The target was Replication protein from Bacteroidales.

Target sequence: MNTRLSKKETMVYGNIEVMADVIGGNKYFTFAELYDFDLDNTKDELKEILNSLTEKGYLKSFNDFDKTYRVLK

Starting minibinder sequence: MEEEARKILSELLEDFKENAKKYVRNIEDLLELNRETIKGLEEVKEYYKDKISKKELQKILKEAVKAHIKEFNKIMEEAFPGLN

This is the structural model for those sequences.
Amino acid sequence: MNTRLSKKETMVYGNIEVMADVIGGNKYFTFAELYDFDLDNTKDELKEILNSLTEKGYLKSFNDFDKTYRVLK
Amino acid sequence: MEEEARKILSELLEDFKENAKKYVRNIEDLLELNRETIKGLEEVKEYYKDKISKKELQKILKEAVKAHIKEFNKIMEEAFPGLN
């Protein structure tokens, strides 16, 4: 399985690390929280990137009200 | 107290920008510098948690995180333009 990140995926993952650790403090975040910080992507683009990060093992996704993720790495 | 916190956070961002120019040669270096900056942001959060209201501190930290994300993304685009 290829877990190498593209440039866009790396940028989004780096943003997630700062946001989740500093603001949340618990490695969990919602799509809405991340989108509030993201200035470069449409919602559809961000969804695709988050799906790819999840498939590659960098995130875990949960089926709940706010589409929640946990940082794995 | 709030002005002091904002000044320290601004200095952290400037340090991040300068260290990126001096020391970052690849994406892994940039991610490591990013994690060092996260430690600095968390130290500010811990120091001010009992000196600034929770609501105001969260506002200040959110502003700092947004500024950092903007600079991180800019550095990625400028330093690694040919990478996919």
């Amino acid at each position: 399985m290829n877990t190498r990140l593209s440039k866009k995926e790396t940028m989004v993952y780096g943003n997630i690390e700062v946001m989740a650790d500093v603001i949340g403090g618990n490695k969990y975040f919602t799509f809405a929280e991340l989108y509030d910080f993201d200035l470069d992507n449409t919602k559809d683009e961000l969804k695709e990137i988050l799906n790819s990060l999840t498939e590659k093992g960098y995130l875990k996704s949960f089926n709940d009200f706010d589409k929640t993720y946990r940082v794995l790495k | 107290m709030e002005e002091e916190a904002r000044k320290i956070l601004s200095e952290l961002l400037e340090d991040f920008k300068e260290n990126a120019k001096k020391y970052v040669r690849n994406i892994e270096d940039l991610l490591e510098l990013n994690r060092e900056t996260i430690k600095g942001l968390e130290e500010v959060k811990e120091y001010y948690k009992d000196k600034i209201s929770k609501k105001e501190l969260q506002k200040i930290l959110k502003e700092a995180v947004k500024a950092h994300i903007k600079e991180f993304n800019k550095i990625m685009e400028e330093a690694f333009p040919g990478l996919n």

All structures and binding effects described here were computed, and none was measured.

## Step 1: K62R and I69M

Two mutations in the binder's third helix, K62R and I69M, were predicted to be helpful and were carried forward. R62 kept the lysine's salt bridge to target D36 and its contact with F37, and also reached I23. M69 lay against target N15 and F37, as isoleucine had, and added M19. Longer side chains may have filled this largely hydrophobic patch better, though neither was tested alone.

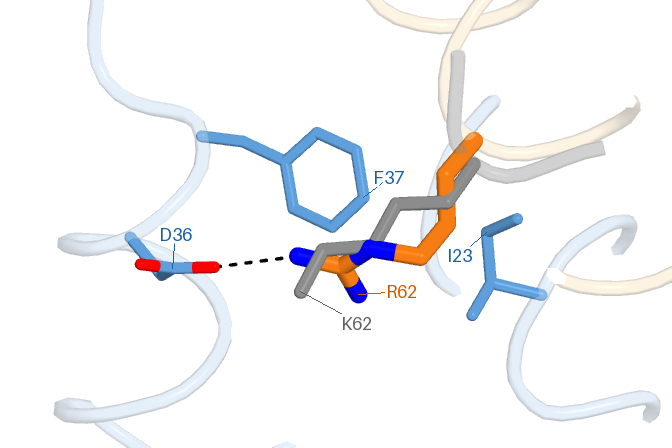
K62R, with the old side chain in gray, the new one in orange, and target I23, D36 and F37 in blue. Dashes in these pictures mark polar contacts in a single prediction; the text goes by what most predictions agree on, which may be fewer bonds.

## Step 2: L31M and L83V

Predicted affinity was higher again with L31M in helix 2 and L83V in the terminal loop, and both joined the best design so far. Position 31 still rested on target T10, and position 83 on target K7, so the contacts did not explain the gain.

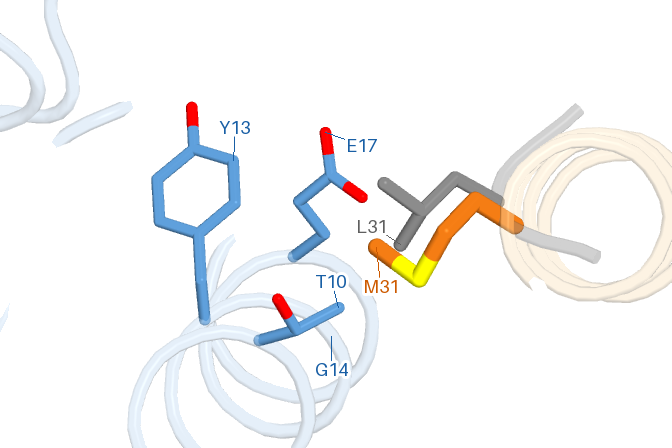
L31M beside target T10, Y13, G14 and E17.

## Step 3: N73H and M76R

N73H and M76R, both in helix 3, scored far below the best design so far and were dropped. N73 had hydrogen-bonded to target N15 and touched M11, while M76 had covered target K7 and M11. The mutant could not be placed reliably on the target. One possible cause was arginine's charge, poorly suited to a spot between a lysine and a methionine.

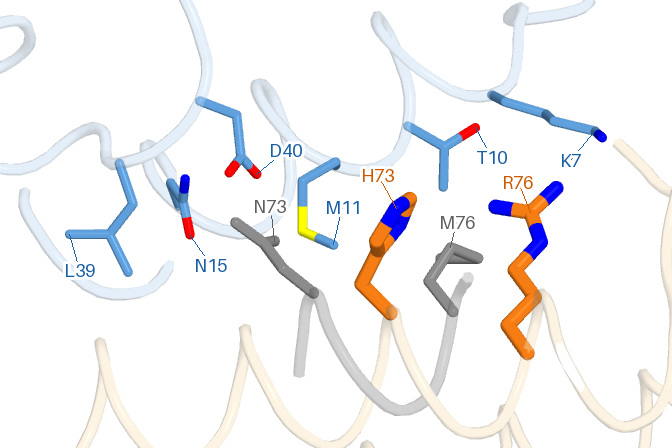
M76R and N73H with target K7, T10, M11, N15 and D40.

## Step 4: F72V and P81H

With F72V in helix 3 and P81H in the loop, the design was much less likely to bind, by the model, and neither was kept. F72 had lain over target M11 and G14, whereas P81 had only grazed K7. The new binding arrangement was uncertain. Glycine leaves room on a helix surface for a broad ring, and valine was plausibly too short to fill it.

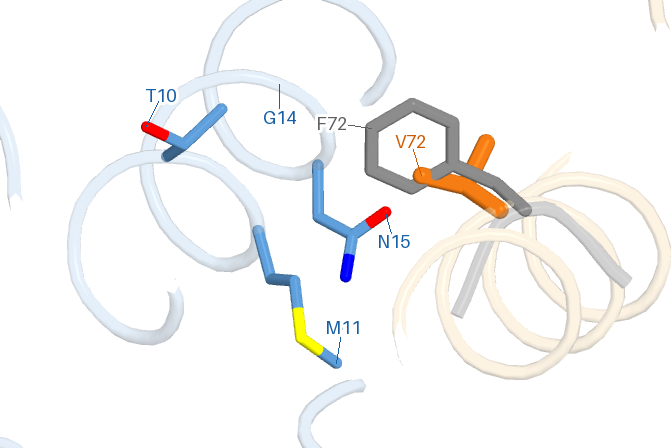
F72V opposite target T10, M11, G14 and N15.

## Step 5: E77N and N84P

E77N in helix 3 and N84P at the binder's end were predicted to be harmless, but brought no gain and were not adopted. Position 77 lost its salt bridge to target K7 and most of its contact with M11. P84 formed a backbone hydrogen bond with target K7, which N84 had only brushed, perhaps offsetting the loss.

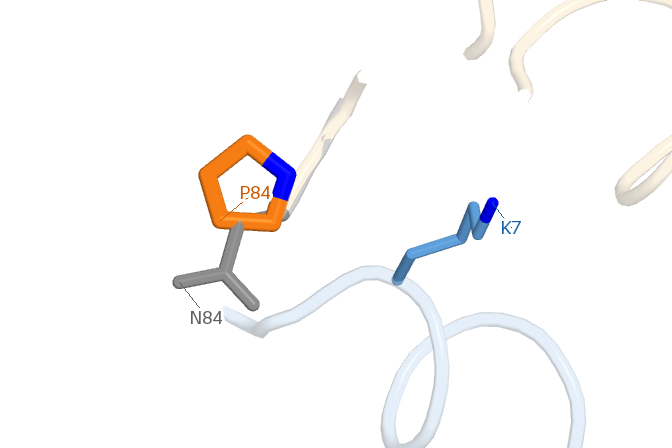
N84P next to target K7.

## Step 6: N73E and F80K

Predicted affinity was far lower with N73E in helix 3 and F80K in the loop, so both were discarded. E73 retained the asparagine's contacts but brought a negative charge near target D40. Target K7 lost its backbone hydrogen bond from position 80 and its contacts with binder E77 and V83. Repulsion and a loosened loop could both have contributed.

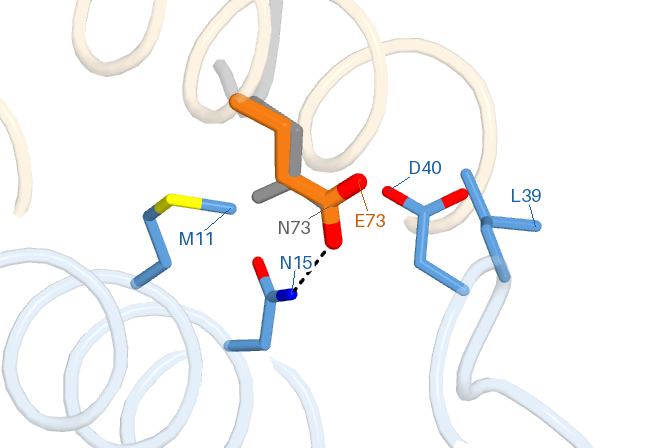
N73E among target M11, N15, L39 and D40.

## Step 7: H68F and F72N

The helix 3 pair H68F and F72N was predicted to be very harmful and was rejected. Position 68 stayed on target V18, while N72 traded the ring's cover of target M11 and G14 for a hydrogen bond to N15. In helix 2, N34 and R35 lost their bonds to target G14 and E17. A new polar bond apparently could not repay these losses.

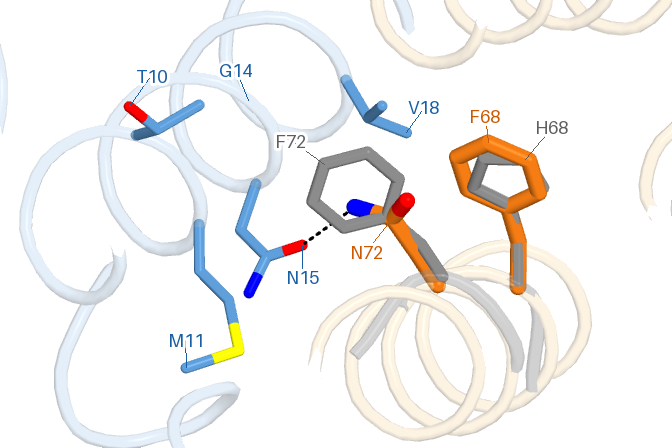
F72N and H68F facing target M11, G14, N15 and V18.

## Step 8: M31L and R62K

M31L and R62K restored two starting residues and scored below the best design so far, which stayed unchanged. Leucine met target T10 just as methionine had. K62 touched target I23 but lacked the arginine's contacts with D36 and F37. That may explain the decline, although lysine had made both contacts in the starting design.

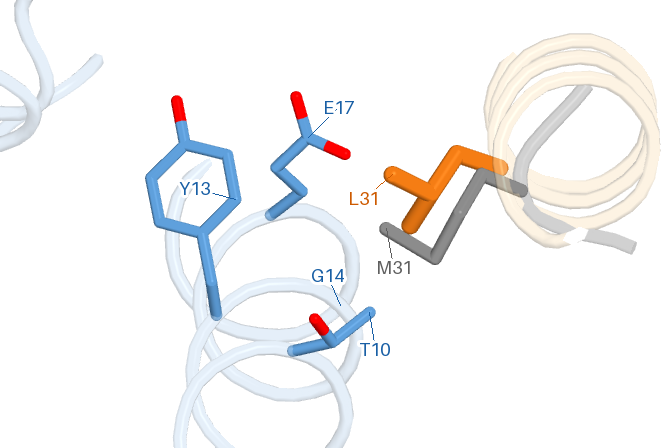
M31L near target T10, Y13, G14 and E17.

## Step 9: E42D and M76Q

E42D in helix 2 and M76Q in helix 3 made binding much less likely, by the model, and were set aside. D42 remained an acid near target D21. Q76 still contacted target K7 and M11 and added a hydrogen bond to the K7 backbone, but binder V83 left K7. A polar amide was probably a poor substitute for methionine's nonpolar tip.

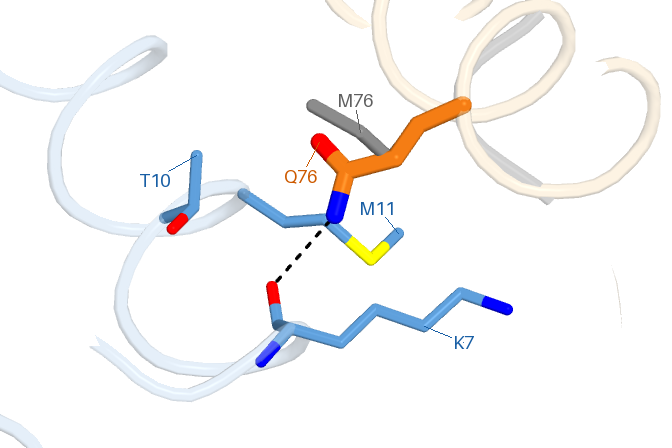
M76Q against target K7, T10 and M11.

## Step 10: E18K and E42R

Predicted affinity was about unchanged by E18K in helix 1 and E42R in helix 2, and neither was retained. Binder position 18 had no lasting target contact in either form. R42 replaced the like-charge pairing with target D21 by a salt bridge. Such bridges often yield little when water competes for the charges, which may have applied here.

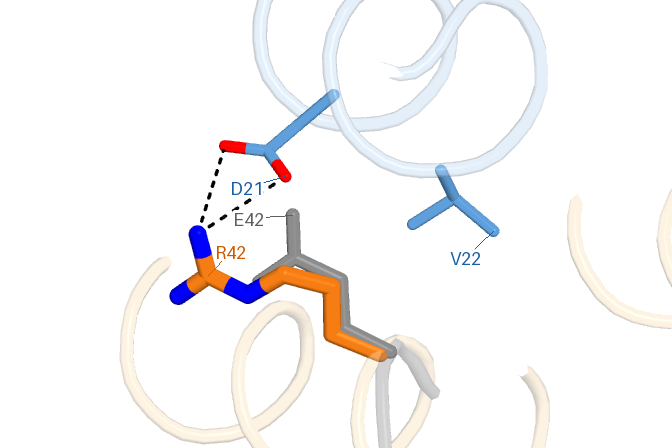
E42R alongside target D21 and V22.

## Step 11: E42D and R62Q

E42D with R62Q scored about level with the best design so far and did not replace it. D42 again sat near target D21. Q62 gave up the salt bridge to target D36 but leaned on I23 and F37, suggesting that packing could suffice there. The tolerance of E42D also pointed to M76Q as the likelier problem in step 9.

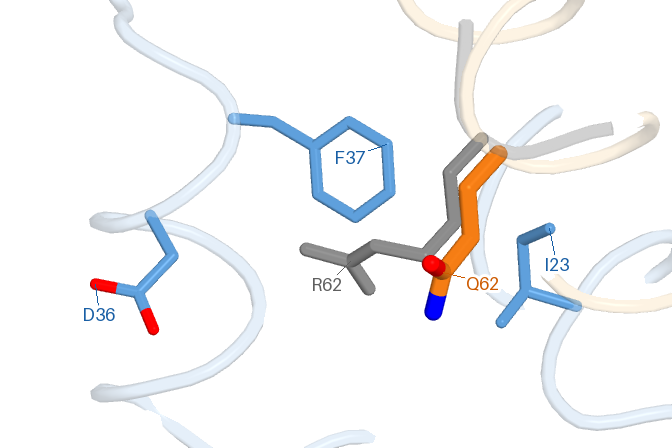
R62Q with target I23, D36 and F37.

## Step 12: R35V and N73A

R35V in helix 2 and N73A in helix 3 were predicted to be harmful and were left out. Valine lost the arginine's salt bridge to target E17. Alanine lost the hydrogen bond to target N15 and scarcely reached M11, and binder M69 and E77 shed some packing too. Shortening both side chains seemed to remove useful polar contacts.

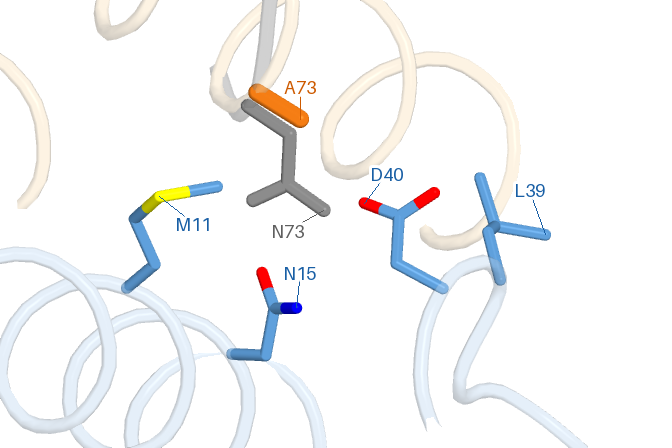
N73A beside target M11, N15, L39 and D40.

## Step 13: H68Y and M76Y

Two tyrosines in helix 3, H68Y and M76Y, gave much lower predicted affinity and were dropped. Y68 remained on target V18. Y76 added target T10 to the methionine's contacts, while binder V83 lost its hold on K7. The bulky ring may have displaced the loop, but the contacts alone hardly accounted for so large a fall.

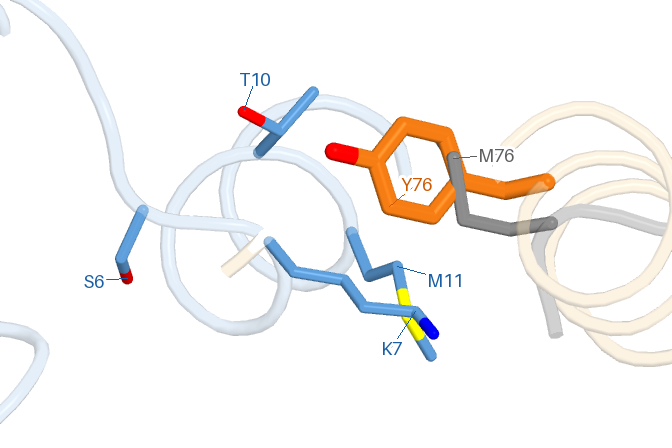
M76Y near target S6, K7, T10 and M11.

## Step 14: M69Y and E77W

The design carrying M69Y and E77W in helix 3 scored far below the best design so far and went no further. Y69 kept target N15 and F37 but lost M19. W77 merely skimmed target K7, without the glutamate's salt bridge or its contact with M11. Rigid rings probably followed these surfaces less well than flexible chains.

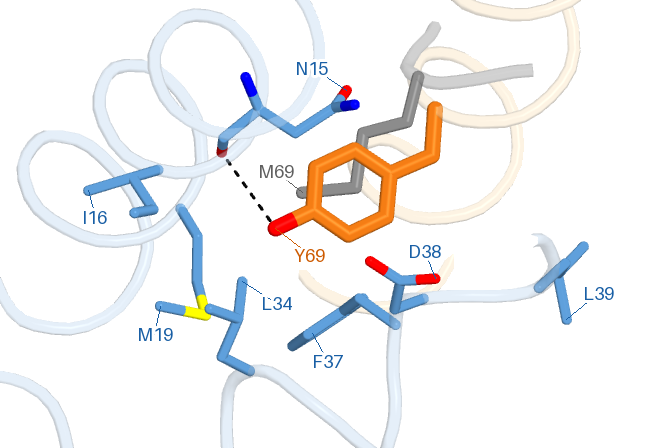
M69Y among target N15, M19, F37 and their neighbors.

## Step 15: N34V and F72Y

By the model, N34V in helix 2 and F72Y in helix 3 left the design far less likely to bind, and both were discarded. Valine could not replace the hydrogen bond from N34 to the backbone of target G14. Y72 preserved the ring's packing and bonded to the backbone of target T10. The lost bond or the cost of accommodating a hydroxyl could have been responsible.

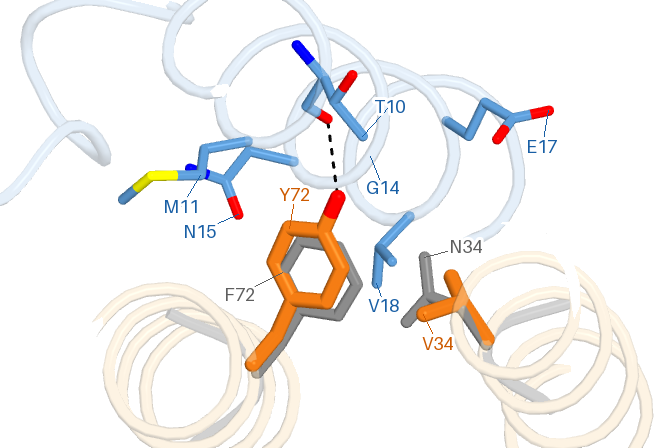
F72Y and N34V with target T10, M11, G14 and V18.

## Step 16: E77L and P81V

Predicted affinity was lower with E77L in helix 3 and P81V in the loop, so neither was kept. L77 still touched target M11 but could not form a salt bridge with K7. Position 81 stayed marginal, and binder V83 lost contact with K7. Unlike in step 5, no new bond appeared that might have compensated.

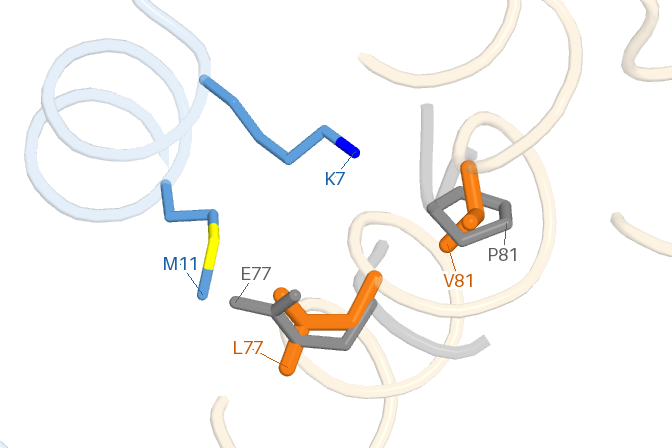
E77L and P81V around target K7 and M11.

## Step 17: E32A and M69I

E32A in helix 2 and the reversion M69I were predicted to be harmless, though not helpful, and were not adopted. Neither residue at position 32 engaged the target steadily. I69 held target N15 and F37 without reaching M19, suggesting that methionine's extra contact was dispensable.

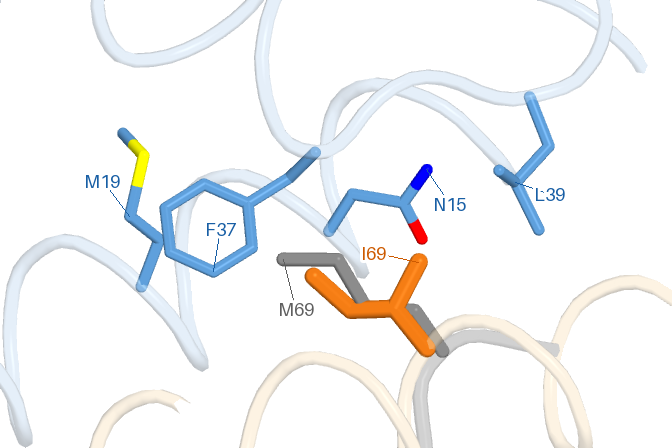
M69I facing target N15, M19, F37 and L39.

## Step 18: R35N and M76S

Together, R35N and M76S scored far below the best design so far and were rejected. N35 only grazed target E17, where arginine had formed a salt bridge. S76 touched target M11 but no longer K7. The shorter side chains probably weakened the contributions of both helices.

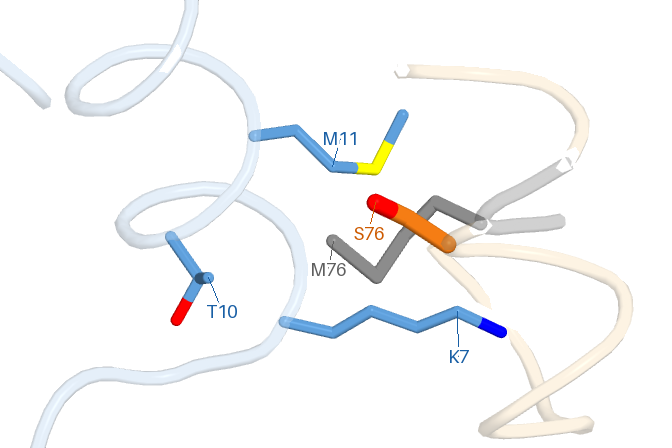
M76S opposite target K7, T10 and M11.

## Step 19: M69K and M76L

M69K and M76L were predicted to be very harmful and were not carried forward. K69 gained a salt bridge to target D40 and contact with D38, but lost M19. L76 kept target K7 and M11 and added T10. Since losing M19 had been tolerated in step 17, likelier causes were a charge in a hydrophobic patch or leucine's branched shape.

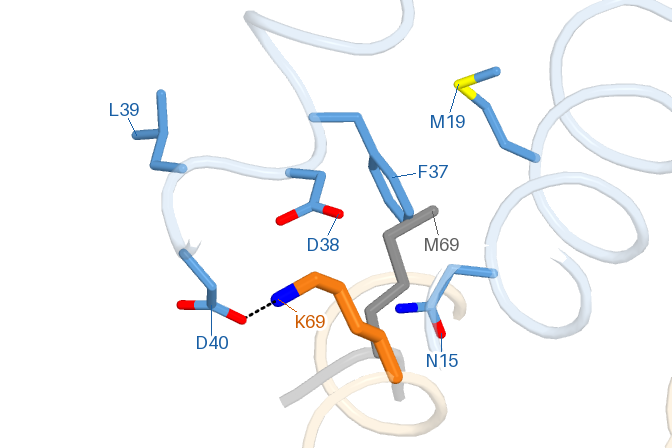
M69K with target N15, M19, F37, D38 and D40.

## What the predictions favor

The best design overall came from step 2. It carried L31M, K62R, I69M and L83V, and its predicted affinity was higher than that of the starting design.

Final sequence: MEEEARKILSELLEDFKENAKKYVRNIEDLMELNRETIKGLEEVKEYYKDKISKKELQKILREAVKAHMKEFNKIMEEAFPGVN

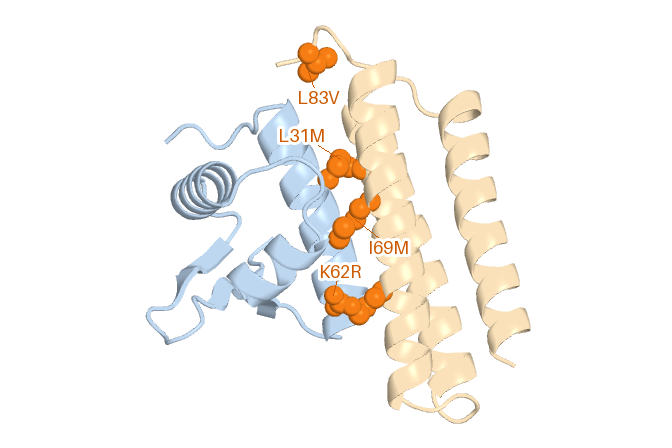
The final complex, with the target in pale blue, the binder in pale orange and the mutated side chains as orange spheres.

The predictions favor a hydrophobic face on binder helix 3: phenylalanine at 72 over target M11 and G14, methionine at 76 against K7 and M11, and methionine or isoleucine at 69 against F37. Every variant that changed F72 or M76 scored far lower, although each carried a second mutation. Binder I38, L41 and V65 covered the patch around target V18 and V22 but were never varied.

Around this core, the predictions favor keeping the hydrogen bonds of binder N34 and N73 to target G14 and N15, the salt bridges of binder R35 and E77 to target E17 and K7, and a loop that stays against K7. Arginine suits position 62, glutamine appears tolerable there, and the charge at 42 seems to matter little. They argue against charged or aromatic residues at 69 and 76, an acid at 73 near target D40, and trading close nonpolar packing for an extra polar bond.